Nanobody design against an HPF/RaiA family protein

The target is an HPF/RaiA family ribosome-associated protein from Aquimarina: MEIIFEYHNARSNGYVSSMATKKLKRLIRKYPFIIKSYVFFKEELSLKEKGRGYICGIRLSSPGPLLYASSHNSDLLSALNETIKSLKTQLNKRKSLLHNG

The starting nanobody, numbered sequentially like the target, is: QVQLVESGGGLVQAGGSLRLSCAASESLSSFYAMGWFRQAPGPEREFVATISLEDGRLYYRNSVKGRFTISRDNAKNTVYLQMNNMKPEDTAVYYCAALGDDPSDSDTVYWYWGQGTQVTVSS

A model of the two together, with the target as the first chain:
Amino acid sequence: MEIIFEYHNARSNGYVSSMATKKLKRLIRKYPFIIKSYVFFKEELSLKEKGRGYICGIRLSSPGPLLYASSHNSDLLSALNETIKSLKTQLNKRKSLLHNG
Amino acid sequence: QVQLVESGGGLVQAGGSLRLSCAASESLSSFYAMGWFRQAPGPEREFVATISLEDGRLYYRNSVKGRFTISRDNAKNTVYLQMNNMKPEDTAVYYCAALGDDPSDSDTVYWYWGQGTQVTVSS
């Protein structure tokens, strides 16, 4: 599966990108209508003092409306995990609409 | 190395039918899912139909439900797409795709692609 990573005002992080890759590919196995993912990571300096300065957003290519989720957290991995959880909820809903039976 | 070979494309009148076939070079049990995507002029391949080979569930793009049927023949390692009541908007290159383990990382999955077959629907 093609995964495109973007870092906006944040340093690239090989560990977090690797974890995102593993989580997304496991997800696609259950939703075999997704072929491309866009993952962005951002550090928002105005939120860092409140412990929520790290942002993860994920956009999935899917039939119908674009599937997208994002979250803020104290670190990128936590933001990634929250974003994946939100995507699973949306994907379960999309899967039911695409299922023929 | 996985090879997918599409056949059955061509020119058809609006309202007509075509049947696409995709023969895999190995057993369908090697894959988690198989199916069809298509690309008209534009940036993205779009989902048409897939079958989960793990649980047998079928998935269709809304615009093709009731018109297209995906099926398989395990003995022939082949997946089919029956396309009925075709419309000019169905014109595209149709790609067979199979979802399996990534050969470079067994913890991840990879979409294998065929070469594509042109389908053209004239009005």

All structures and outcomes here are computed, so the verdicts reflect predicted interface scores and not measured affinities.

What does T50V do in the binder's CDR2? It is predicted to diminish binding. Thr50 rests against target Pro32 and hydrogen-bonds to its backbone. Valine has a similar shape but no hydroxyl, so only the nonpolar contact survives. Binder Trp111 also loses its hold on target Pro32 and Ile34, which may add to the cost.

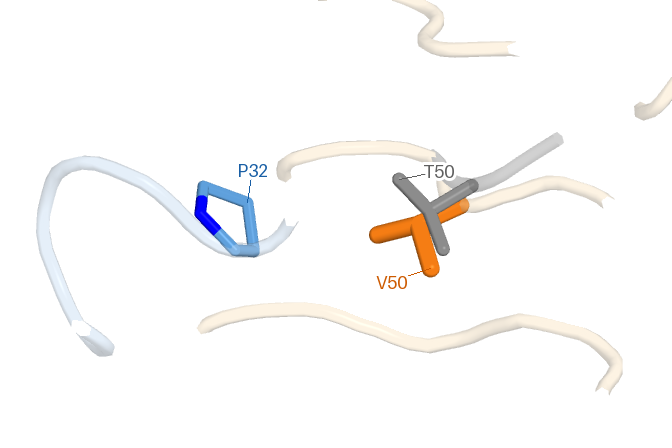
T50V beside target Pro32, with the old side chain gray, the new one orange and target residues blue. Throughout, dashed lines are the polar contacts of just the one model drawn; the description keeps to bonds found in a majority of the models.

How does E54Y+L99Y fare? It is far inferior by the score. In the starting design, CDR2's Glu54 forms a salt bridge with target Arg29, and CDR3's Leu99 touches target Ile28. The variant removes a charge and adds bulk, and the model cannot place it reliably. The share of each change is unknown.

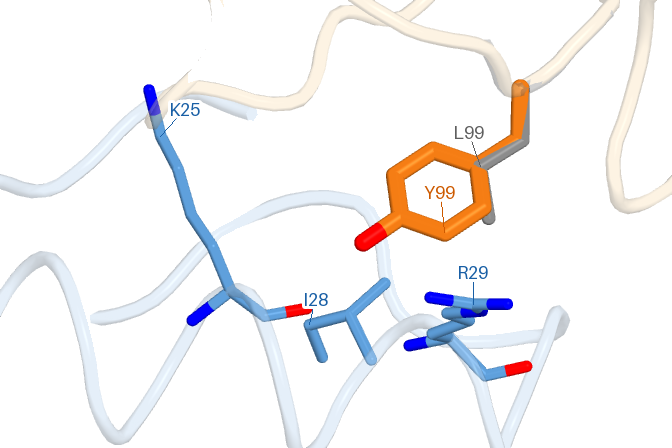
L99Y, laid onto the earlier design's pose, near target Lys25, Ile28 and Arg29.

What about Y32R+A33R in CDR1? Predicted binding is much weaker, with no dependable bound arrangement. Binder Tyr32 lay against target Arg29, and Ala33 against target Pro32. Arginines here may be repelled by the target's basic helix or may simply lack room.

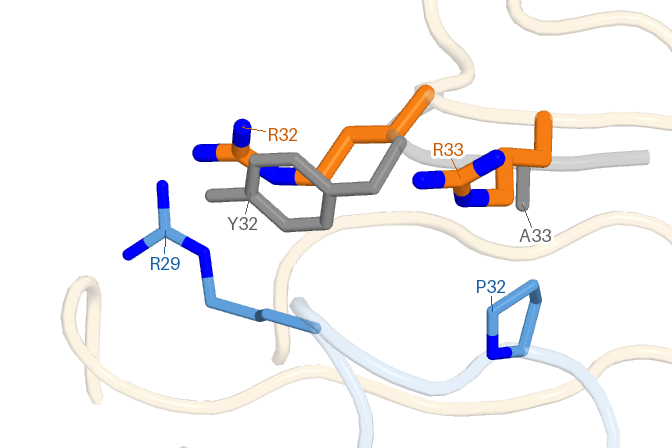
Y32R+A33R with target Arg29 and Pro32.

And L99R by itself? This variant is far inferior to the starting design by the score. A long, charged side chain replaces the leucine beside target Ile28, but the docking is too uncertain to show why it fares so poorly here.

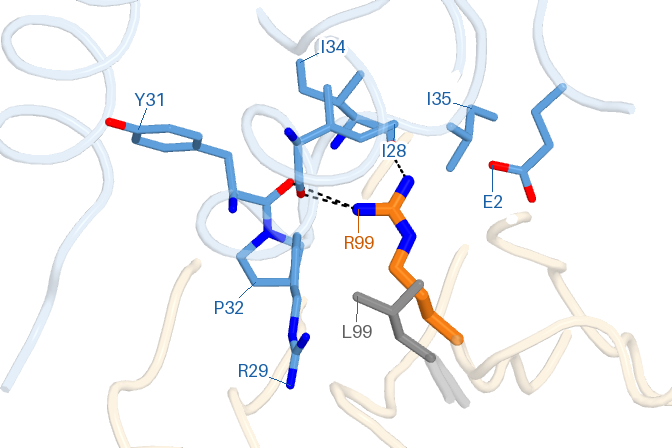
L99R among target Glu2, Ile28, Arg29, Tyr31, Pro32, Ile34 and Ile35.

What follows from L58R in CDR2? It is predicted to boost binding and becomes the running best. Leu58 made a backbone hydrogen bond with target Asn100, whereas Arg58 only grazes target Leu98 and His99. A new backbone bond appears between binder Val109 and target Met1, but the local contacts do not explain the gain.

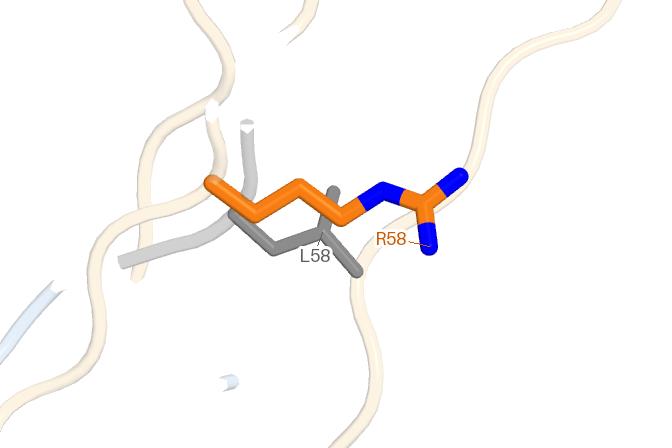
L58R, with no target residue near enough to draw.

With Arg58 in place, how does Y32L+R58I compare? Predicted binding is much weaker, and no convincing complex emerges. Binder position 32 gives up the aromatic ring that met target Arg29, while position 58 had little contact to lose. That points toward Y32L, although this pair cannot prove it.

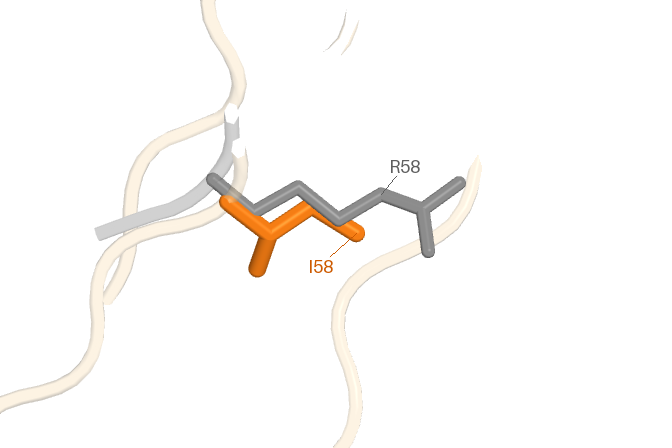
R58I, with no target residue within drawing range.

What happens with Y32P alone? It is predicted to diminish binding sharply, again leaving the placement unresolved. Proline removes the ring lying against target Arg29 and constrains the CDR1 backbone. Every variant that replaces this tyrosine has fared badly, suggesting that its broad face matters.

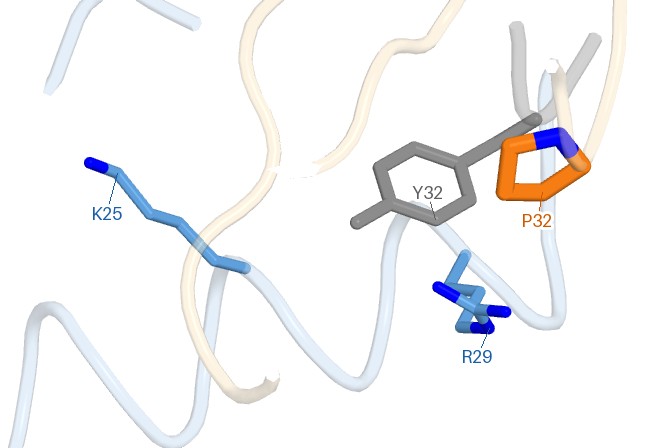
Y32P near target Lys25 and Arg29.

How does D107Q in CDR3 affect the complex? The variant is far inferior by the score. Asp107 sat against target Lys22, while glutamine merely brushes Ser18, Thr21, Lys22 and Lys25 of that helix. Binder Trp113 also leaves target Ile35. A negative charge probably helps hold the loop near these lysines.

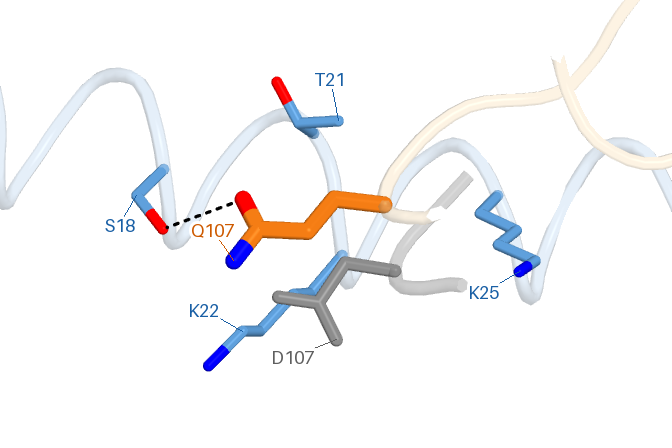
D107Q facing target Ser18, Thr21, Lys22 and Lys25.

What does Y59F, which removes a hydroxyl from CDR2, bring? Predicted binding is stronger, and Phe59 joins Arg58 in the running best. Tyr59 hydrogen-bonded to the backbone of target Lys30 and contacted Pro32, Phe33, Lys95 and Leu98. Phenylalanine gives up that bond and the Leu98 contact but keeps the rest. The ring seems to be what counts, though these losses do not account for an improvement.

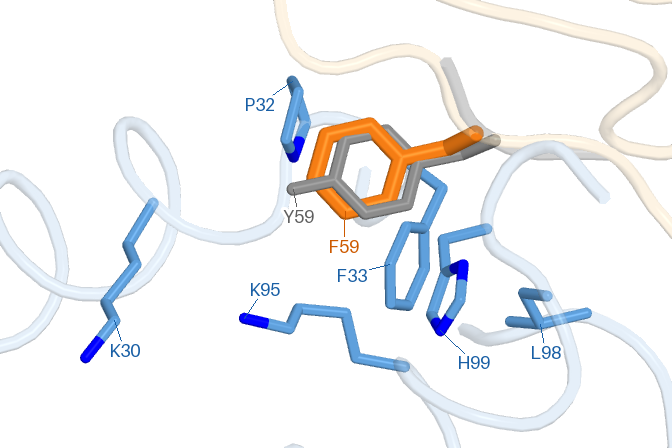
Y59F among target Lys30, Pro32, Phe33, Lys95, Leu98 and His99.

What does T50V+L99R do on this background? It is superior by the score, and both changes enter the running best. Val50 again keeps the contact with target Pro32 without the hydrogen bond. Arg99 retains leucine's contact with target Ile28, adds a salt bridge to Glu2, and hydrogen-bonds to the backbone of Pro32, Ile34 and Ile35. Backbone carbonyls are natural partners for arginine's guanidinium group. Binder Tyr32 also gains a bond to target Lys25, and binder Arg57 no longer sits close to the like-charged target Lys95.

Each change was unfavorable alone in the starting design. The gain may depend on their pairing, on Arg58 and Phe59, or on both, so neither earns the credit separately.

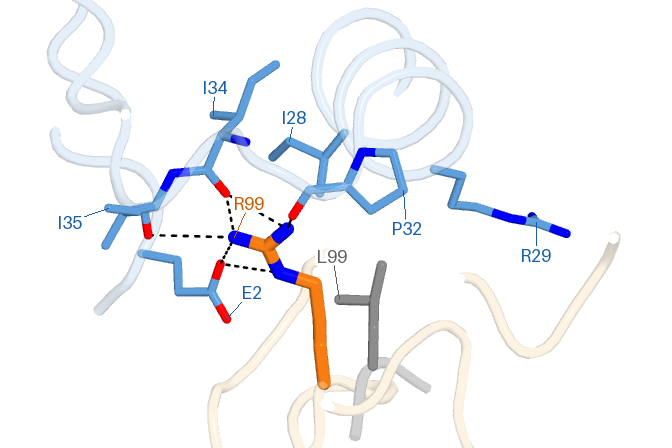
L99R with target Glu2, Ile28, Arg29, Pro32, Ile34 and Ile35.

Where does R58T leave the design? Predicted binding is about the same, so Arg58 stays. Arginine skims target Leu98, His99 and Asn100, while threonine makes a backbone hydrogen bond to His99. Such a bond needs no particular side chain, and here it brings no clear benefit.

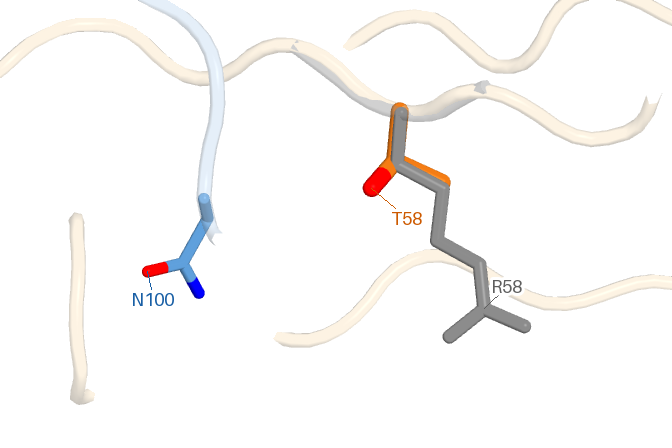
R58T near target Asn100.

What is the effect of D101Y in CDR3? It is predicted to diminish binding greatly. Asp101 formed a salt bridge with target Lys25. Tyrosine leans on that lysine and hydrogen-bonds to target Arg29, but cannot pair charges with either. Binder Tyr32 loses Lys25 too, and Tyr110 loses its backbone bond to target Glu2. The new contacts apparently cannot replace this network.

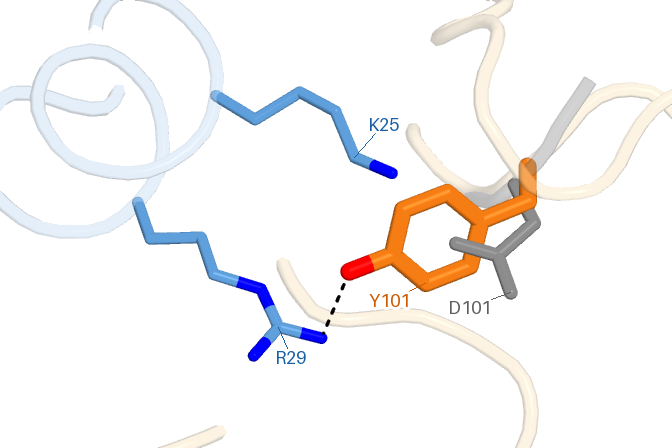
D101Y with target Lys25 and Arg29.

What if F59Y restores the hydroxyl? The variant is level with the running best by the score, and Phe59 remains. Both rings contact target Pro32, Phe33, Lys95, Leu98 and His99. Phenylalanine's earlier advantage therefore seems to depend on context, and either ring serves here.

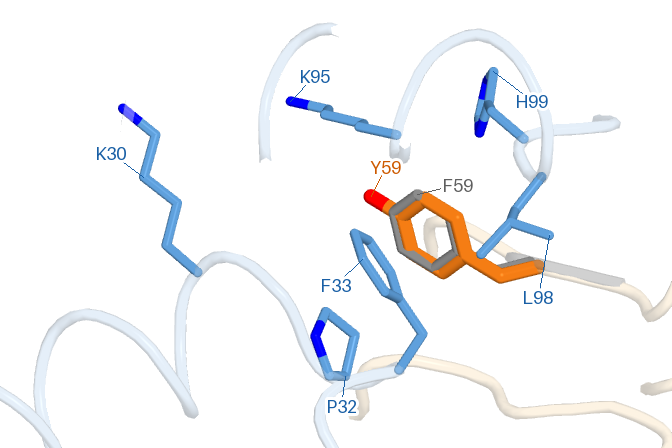
F59Y surrounded by target Lys30, Pro32, Phe33, Lys95, Leu98 and His99.

How does E54Y behave on its own? Predicted binding is far weaker. Glu54 lay along target Arg29 and paired with its charge, whereas tyrosine finds no lasting partner. Binder Arg99 also loses its bond to the backbone of target Pro32. With the change isolated, the lost salt bridge is the likeliest cause.

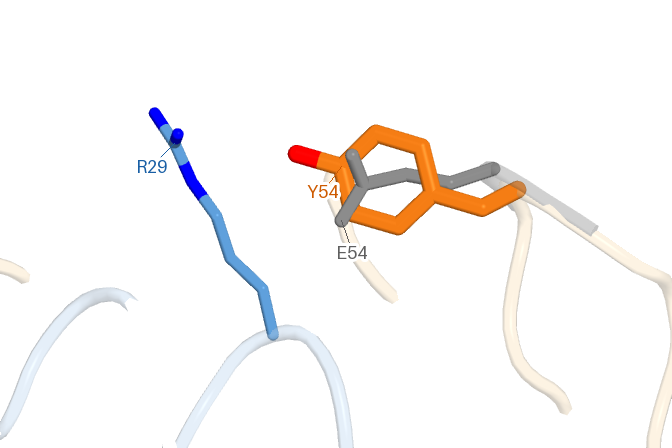
E54Y beside target Arg29.

What comes of R99W? It is far inferior by the score, with no trustworthy docking. Tryptophan can reproduce neither the salt bridge to target Glu2 nor arginine's spread of bonds to the target backbone. Its rigid bulk may also fit poorly, as tyrosine's may have in the earlier pair.

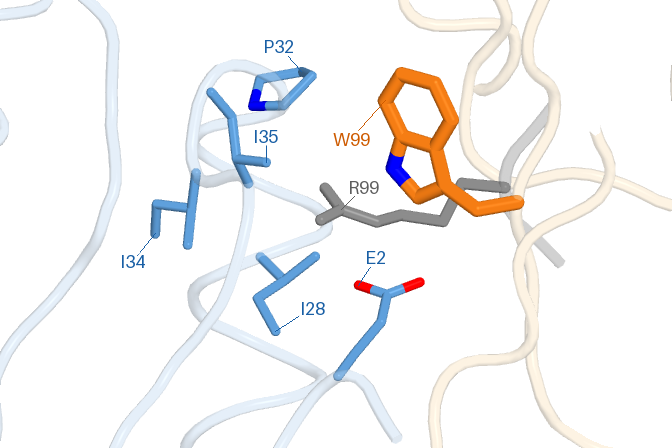
R99W, laid onto the earlier design's pose, near target Glu2, Ile28, Pro32, Ile34 and Ile35.

What about V109L in CDR3? Predicted binding hardly moves, and Val109 is kept. Both side chains touch target Glu2, Lys25 and Ile28. Binder Tyr110 and Trp111 lose backbone bonds to Glu2, and Arg99 its bond to target Ile35, without an evident penalty. The site seems to accept either aliphatic residue.

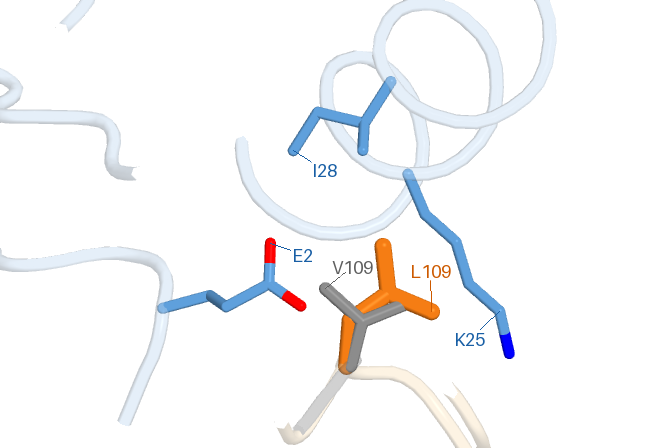
V109L against target Glu2, Lys25 and Ile28.

How does R57K in CDR2 compare? The score shows no real difference, so Arg57 stays. Arginine hydrogen-bonds to the backbone of target Lys30, while lysine rests against target His99 instead. The charge is preserved, and that particular bond appears dispensable.

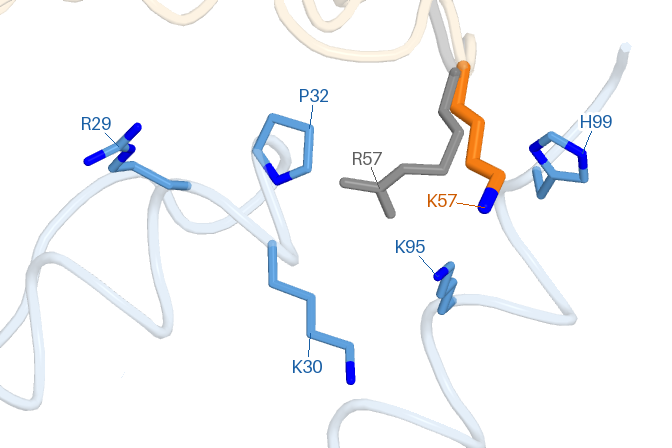
R57K near target Arg29, Lys30, Pro32, Lys95 and His99.

And R58S? Predicted binding is essentially unchanged, and the variant is not carried forward. Like arginine, serine makes only glancing contact with target Leu98, His99 and Asn100. Since serine and threonine both match arginine, the earlier gain over leucine is unlikely to require a positive charge.

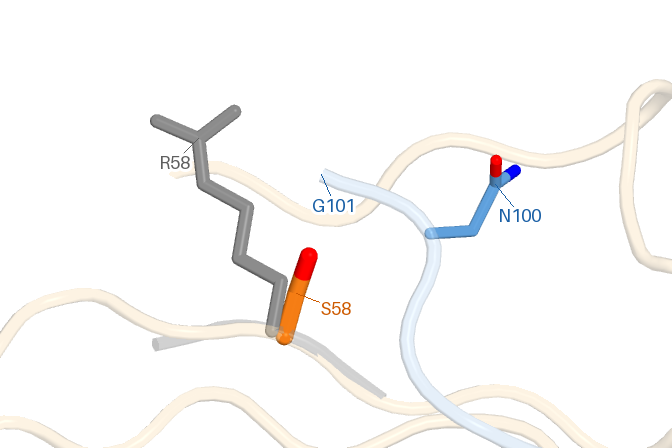
R58S near target Asn100 and Gly101.

The best design overall carries T50V+L58R+Y59F+L99R. It is far superior to the start by the score, and its interface is predicted with confidence.

Its sequence is: QVQLVESGGGLVQAGGSLRLSCAASESLSSFYAMGWFRQAPGPEREFVAVISLEDGRRFYRNSVKGRFTISRDNAKNTVYLQMNNMKPEDTAVYYCAARGDDPSDSDTVYWYWGQGTQVTVSS

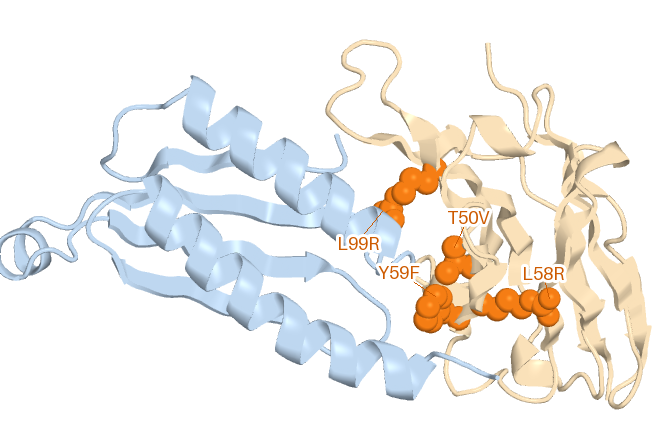
The final complex, with the target pale blue, the binder pale orange and the side chains that differ from the start as orange spheres.

What, then, does this target want? The predictions favor acidic binder residues facing its basic helix: Glu54 for Arg29, Asp101 for Lys25, and Asp107, which lay near Lys22 when tested. They also favor keeping binder Tyr32 against target Lys25 and Arg29.

Around target Pro32 and Phe33, the preferred design offers nonpolar surfaces, with an aromatic ring at binder position 59 alongside Val50 and the untested framework residue Phe47. Binder Arg99 reaches target Glu2 and the backbone of Pro32, Ile34 and Ile35, but is favored only in the company of Val50, Arg58 and Phe59. Binder positions 57, 58 and 109 allow some freedom, accepting a basic, a polar and an aliphatic side chain respectively.

The predictions argue against neutralizing those acidic residues, replacing binder Tyr32, or putting a large aromatic at binder position 99. They also caution against assuming that a change will behave the same way on a different background.